A tyrosine on a helix of the target, a PadR family transcriptional regulator from Halobacteria, marks this binding site, with histidines and lysines nearby. The binder is a helical, 94-residue miniprotein. Every structure and effect described here is computed, and none rests on a binding measurement.

Target sequence: MSETTDAGPNARNDSNEPPADKYGHLTAFQRDLLHVLNQRGPSKGLALKDYLEGYCYDVVHHGRLYPNLNDLVEEGLVSKSERDKRTNEYALTDAGEQALAARKAWTTSCTEAGA

Starting binder: SGFLDMDKVIDSIEKELEKIYKKNPDNPDKVQEDMNKLLDKKIKKIKKKLMKEKGLEKVDDDIMDYIMELVMKLWMRLMKKFKKLKKKKKKKKQ

Mutations are always in the binder. Each design is built on, and compared with, the best so far, called the incumbent.

## Glutamate at 65

Assume D65E is introduced, where Asp65 touches the target's Leu46 and forms a salt bridge with its Lys44. Is binding predicted to drop?

No, it is predicted to rise, and the mutation stays. Glu65 trades the salt bridge for hydrogen bonds to the target's Tyr66 and the backbone of Gly45 and Leu46. The extra methylene probably lets the carboxylate reach the start of that helix, where backbone NH groups suit a negative charge.

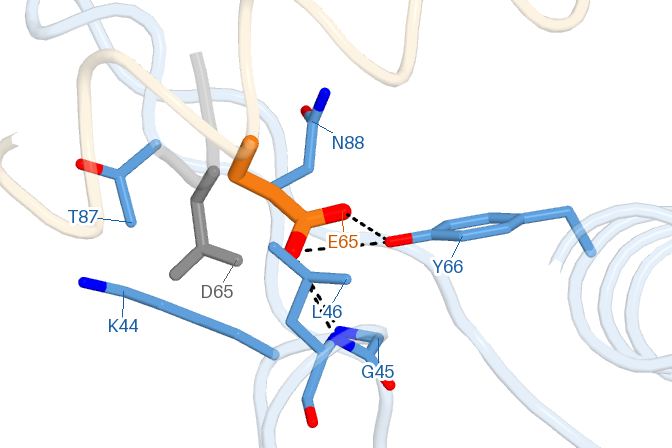
D65E near Lys44, Gly45, Leu46 and Tyr66, with the old side chain gray, the new orange and target residues blue. These views use one predicted model apiece and draw its polar contacts as dashes; the text goes by what most predictions agree on, which may be fewer bonds.

## Asparagine at 37

Lys37 only grazes the target's His61. With K37N, does the binder become less sticky?

No, it is modelled as stickier, and becomes the incumbent. Asn37 also just grazes His61. Elsewhere, Glu65 gains contact with the target's Lys44 and Asn36 loses its Gly63. These shifts offer no clear explanation.

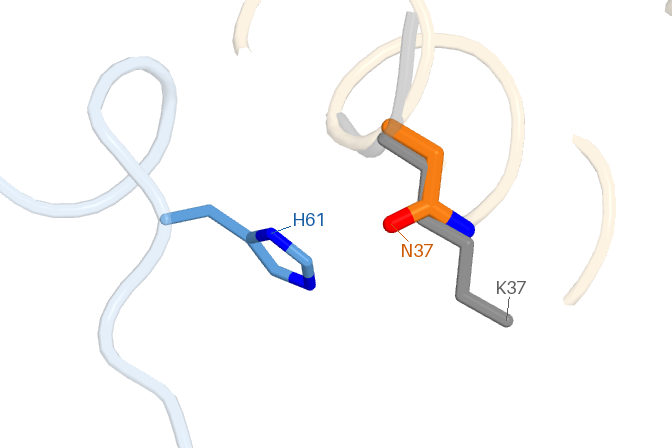
K37N beside the target's His61.

## Asparagines at 61 and 62

Asp61 rests against the target's Lys44, and Asp62 forms salt bridges with Lys44 and Arg86. Is binding better after D61N+D62N, or not?

It is predicted to be far worse, so the incumbent stands. Asn61 has no lasting contact, and Asn62 touches only the target's Thr87. Losing negative charge beside these basic residues is the likely cost, though neither mutation is tested alone.

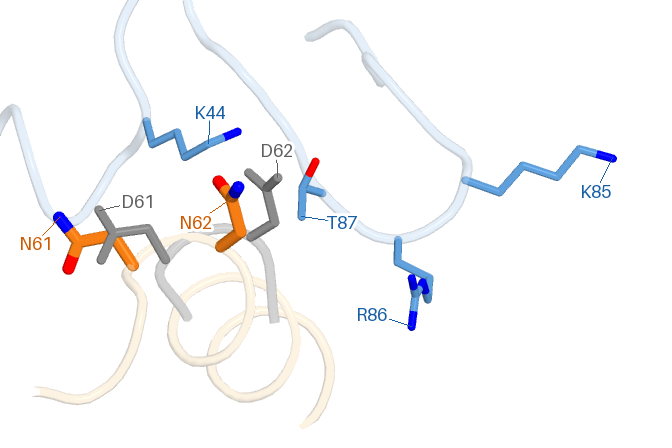
D61N+D62N near the target's Lys44, Arg86 and Thr87.

## Positions 62, 65 and 69

Asp62 pairs with the target's Lys44 and Arg86, Glu65 hydrogen-bonds to Gly45, Leu46 and Tyr66, and Glu69 engages Lys80 and Asn88. With D62S+E65V+E69A, is binding predicted to drop?

Yes, steeply, and the design is discarded. No reliable binding arrangement emerges. Stripping these carboxylates together probably dismantles the polar network, but the blame cannot be divided.

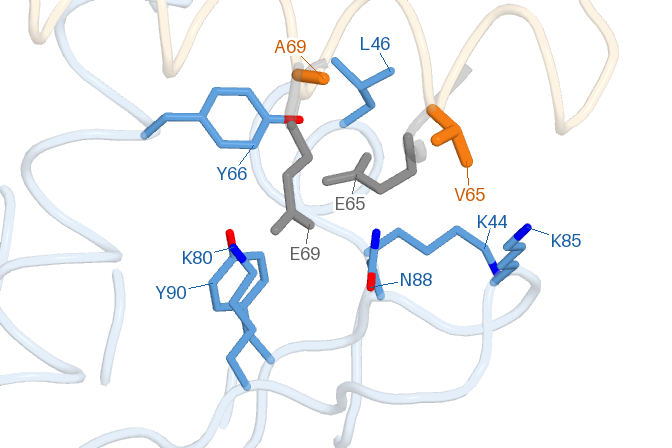
E65V and E69A overlaid on the earlier pose, near the target's Leu46, Tyr66 and Lys80.

## Glutamate at 12

Ser12, on the binder's first helix, makes no lasting target contact. Does S12E make the binder less sticky?

No, it is predicted to be about equally sticky, and is not adopted. Glu12 is likewise away from the interface.

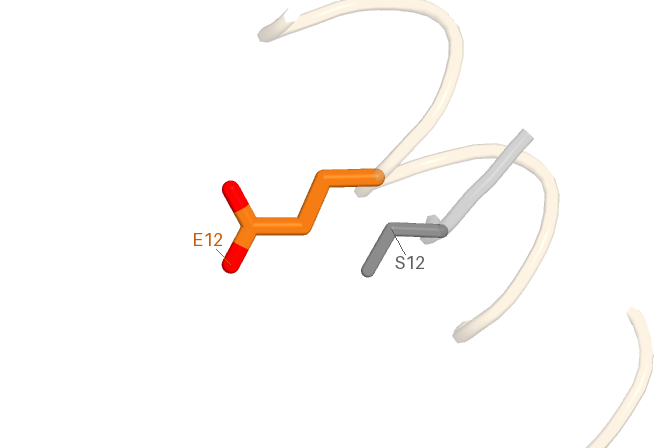
S12E, with no target residue close enough to draw.

## Glutamine at 36

Asn36, on the binder's second helix, lies against the target's His61. Is binding better after N36Q?

It is computed to be much worse, and Asn36 stays. Gln36 meets the target's Gly63 and Arg64 as the binder shifts, costing Asp40 a hydrogen bond to His62 and Met68 its contact with Leu46. The longer side chain may not fit the original arrangement.

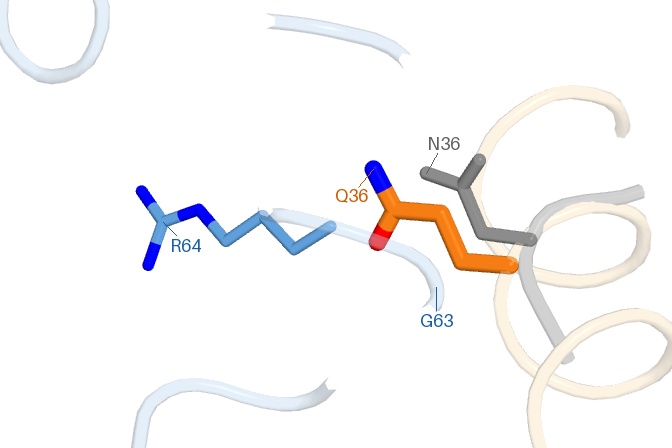
N36Q by the target's Gly63 and Arg64, with the old binder overlaid on the new pose.

## Asparagine at 40

Asp40 hydrogen-bonds to the target's His61 and His62, including the latter's backbone. Assume D40N is introduced: is binding predicted to drop?

Yes, sharply, so it is rejected. The model cannot place the binder with confidence. Asparagine keeps the size but loses the charge and swaps an acceptor for a donor, suggesting that the histidine patch needs a carboxylate.

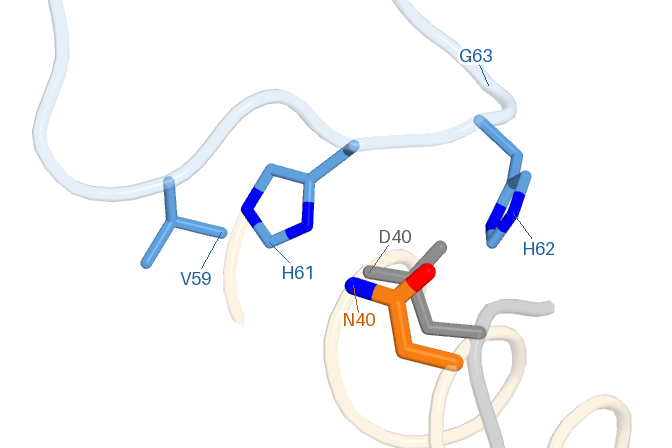
D40N overlaid on the earlier pose, near the target's His61 and His62.

## Proline at 61, tyrosine at 75

Asp61 touches the target's Lys44, while Trp75 has no stable contact. With D61P+W75Y, does the binder become less sticky?

No, it is predicted to be stickier, and both mutations carry forward. Pro61 still touches Lys44, and Tyr75 settles against the target's Gly63 and Pro67, although Leu39 loses His62. The smaller ring may fit that surface better, and proline may steady the start of the binder's third helix. Either could be responsible.

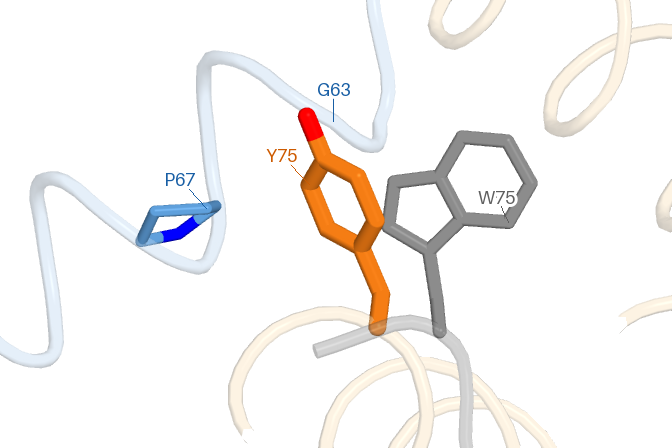
W75Y beside the target's Gly63 and Pro67.

## Leucine at 36

Asn36 still leans on the target's His61. Is binding better after N36L, or not?

The prediction is worse, and the incumbent holds. Leu36 touches the target's His61 and Gly63, and Glu69 gains Tyr66 and Tyr90. However, Asp40 loses its bond to the His62 backbone, Pro61 leaves Lys44 and Met64 leaves Leu46. As with glutamine, extra bulk may unsettle neighbouring contacts.

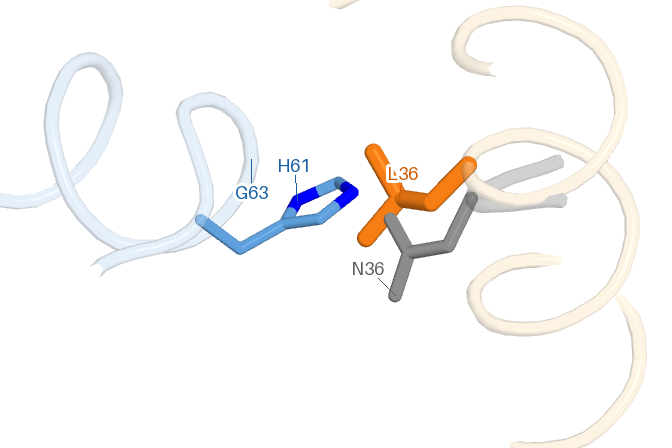
N36L by the target's His61 and Gly63, with the old binder overlaid on the new pose.

## Positions 43, 69 and 93

Ile43 contacts the target's His62, Glu69 forms a salt bridge with Lys80, and Lys93 has no lasting partner. Assume I43M+E69L+K93N: is binding predicted to drop?

No, it is predicted to stay roughly level, and the incumbent remains. Met43 keeps His62, Asn93 stays free, and Leu69 nestles against the target's Tyr66, Lys80 and Asn88. Nonpolar contact may make up for the lost salt bridge.

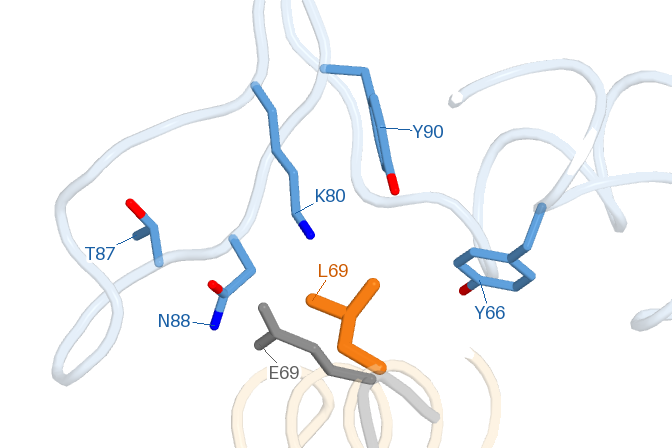
E69L among the target's Tyr66, Lys80 and Asn88.

## Alanine at 92

Lys92, near the binder's end, does not engage the target. Does K92A make the binder less sticky?

No, predicted stickiness is about the same, and Lys92 is retained. Ala92 finds no partner either, which probably explains the indifference.

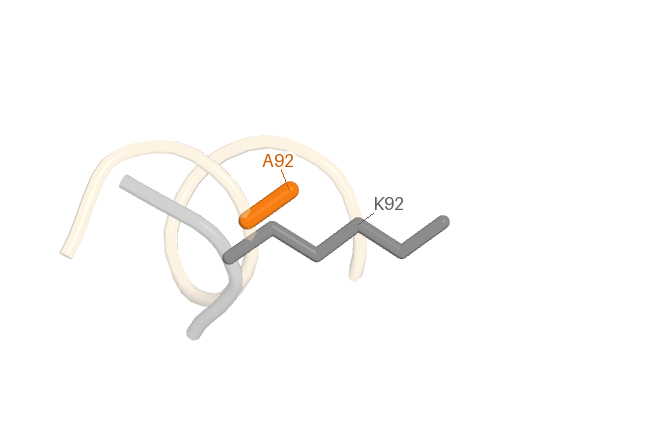
K92A, with no target residue near enough to show.

## Positions 39, 69 and 70

Leu39 brushes the target's Gly63, Glu69 pairs with Lys80, and Leu70 makes no regular contact. Is binding better after L39V+E69L+L70Q?

It is predicted to be far worse, and all three are dropped. Val39 skims the target's His62, Leu69 meets Thr87 and Asn88, and Gln70 stays uninvolved, while Pro61 and Met64 lose Lys44 and Leu46. Since E69L was tolerated in other company, the other mutations or the combination may be responsible, perhaps by disturbing the binder's own packing.

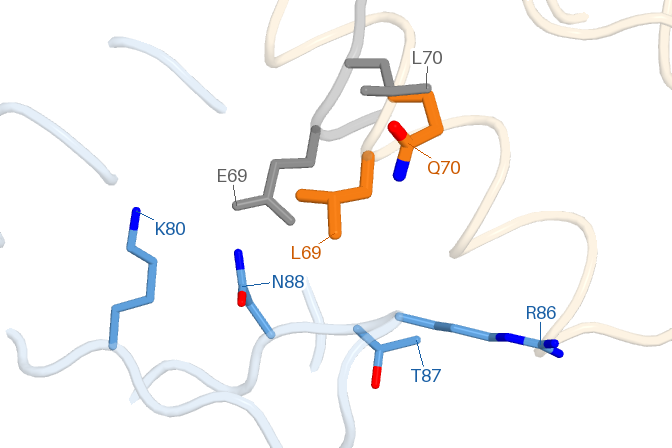
E69L and L70Q near the target's Lys80, Thr87 and Asn88.

## Glutamine at 65

Glu65 touches the target's Lys44 and hydrogen-bonds to Gly45, Leu46, Tyr66 and Asn88. If E65Q is introduced, is binding predicted to drop?

Yes, heavily, so Glu65 stays. No trustworthy pose is found. Glutamine has the reach without the charge, and aspartate had the charge without the reach, so this spot appears to need both.

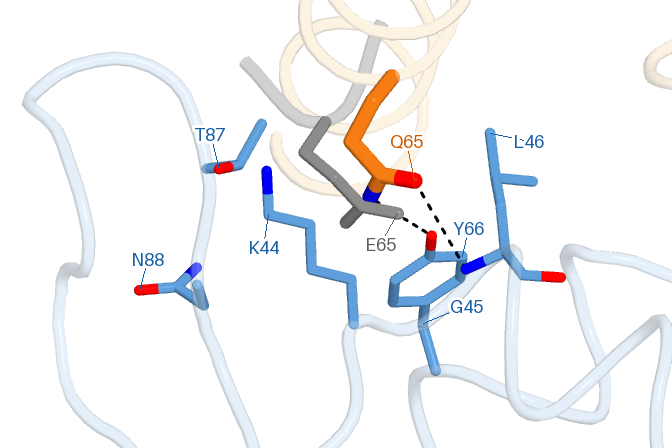
E65Q near the target's Gly45, Leu46 and Tyr66.

## Positions 36, 39 and 62

Asn36 contacts the target's His61, Leu39 brushes Gly63, and Asp62 pairs with Lys44. With N36M+L39Y+D62P, does the binder become less sticky?

Yes, far less in the prediction, and the design is set aside. Its placement is uncertain. Crowding by the histidines, the lost charge or a helix-distorting proline could each contribute.

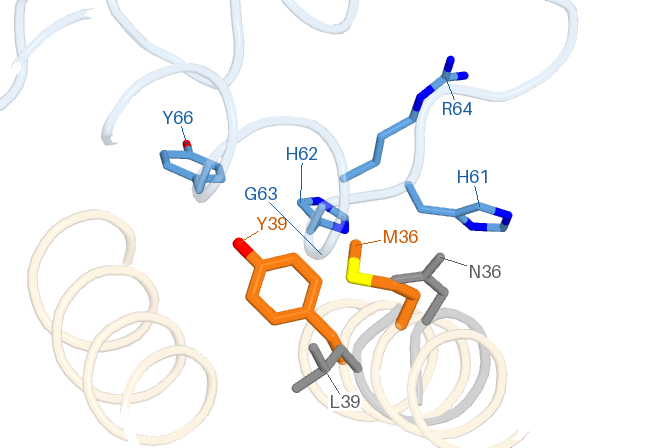
N36M and L39Y overlaid on the earlier pose, near the target's His61, His62 and Gly63.

## Glutamine at 36, tyrosine at 69

Asn36 sits against the target's His61, and Glu69 pairs with Lys80. Is binding better after N36Q+E69Y, or not?

It is modelled as much worse, with no dependable pose, and the incumbent stands. N36Q was already damaging alone, so this says little about Tyr69.

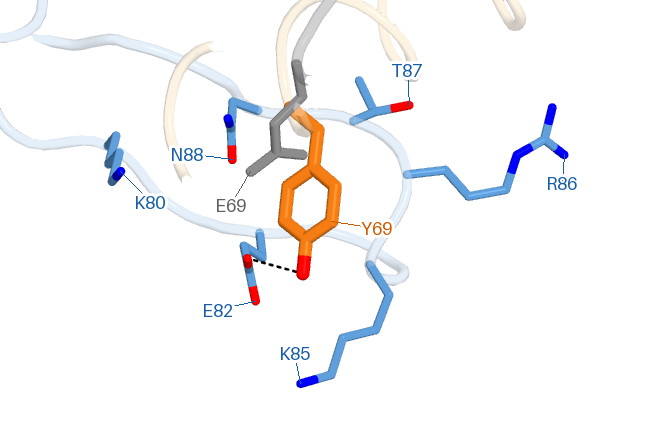
E69Y near the target's Lys80, Thr87 and Asn88.

## Positions 38, 39 and 68

Leu38 has no lasting contact, Leu39 skims the target's Gly63, and Met68 lies against Leu46, His62 and Tyr66. Assume L38Y+L39V+M68A: is binding predicted to drop?

No, it is predicted to rise, and this becomes the incumbent. Tyr38 stays off the target, Val39 grazes His62, and Ala68 keeps Leu46 and Tyr66. Met64 loses Leu46, but Asp62 adds contact with Lys44, and Glu69 gains Tyr66 and a hydrogen bond to Tyr90. Smaller side chains may let the helices settle closer, though no mutation is isolated.

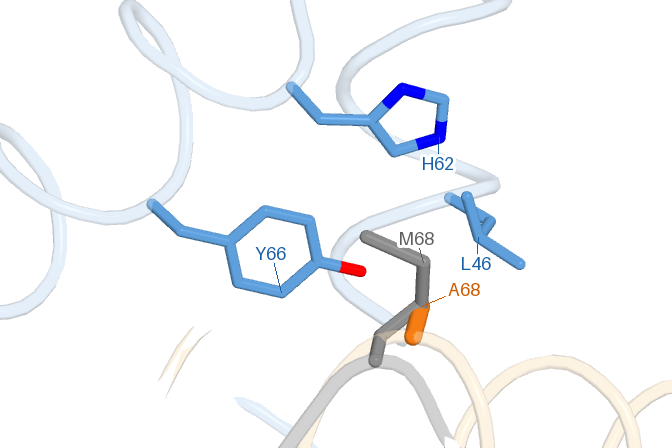
M68A beside the target's Leu46, His62 and Tyr66.

## What does this target want?

The best design carries K37N+L38Y+L39V+D61P+D65E+M68A+W75Y. It is predicted to bind far better than the start, with a confidently modelled interface.

Final binder: SGFLDMDKVIDSIEKELEKIYKKNPDNPDKVQEDMNNYVDKKIKKIKKKLMKEKGLEKVDPDIMEYIAELVMKLYMRLMKKFKKLKKKKKKKKQ

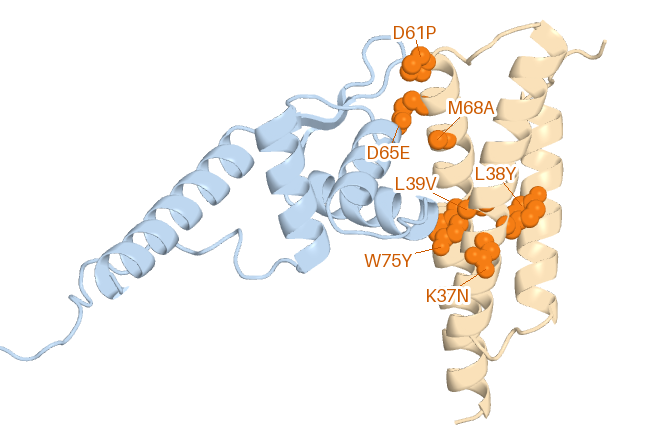
The final complex, with the target pale blue, the binder pale orange and mutated side chains as orange spheres.

The predictions favor acidic anchors on the binder: Asp40 for the target's His61 and His62, and Glu65 for Tyr66 and the Gly45 and Leu46 backbone. Asp62, facing Lys44, also looks worth keeping, although it only changes alongside other residues. Glu69 reaches Lys80 and Tyr90, but leucine passes there in one combination.

Nonpolar contacts complete the interface. The binder's Ile43, Ala68 and Met72 cover the target's Leu46, His62 and Tyr66, while Tyr75 and Met76 flank its Pro67. Pro61, Ala68 and Tyr75 are supported only in combination.

The predictions argue against amides in place of the acids at binder positions 40 and 65, and against side chains larger than asparagine at 36.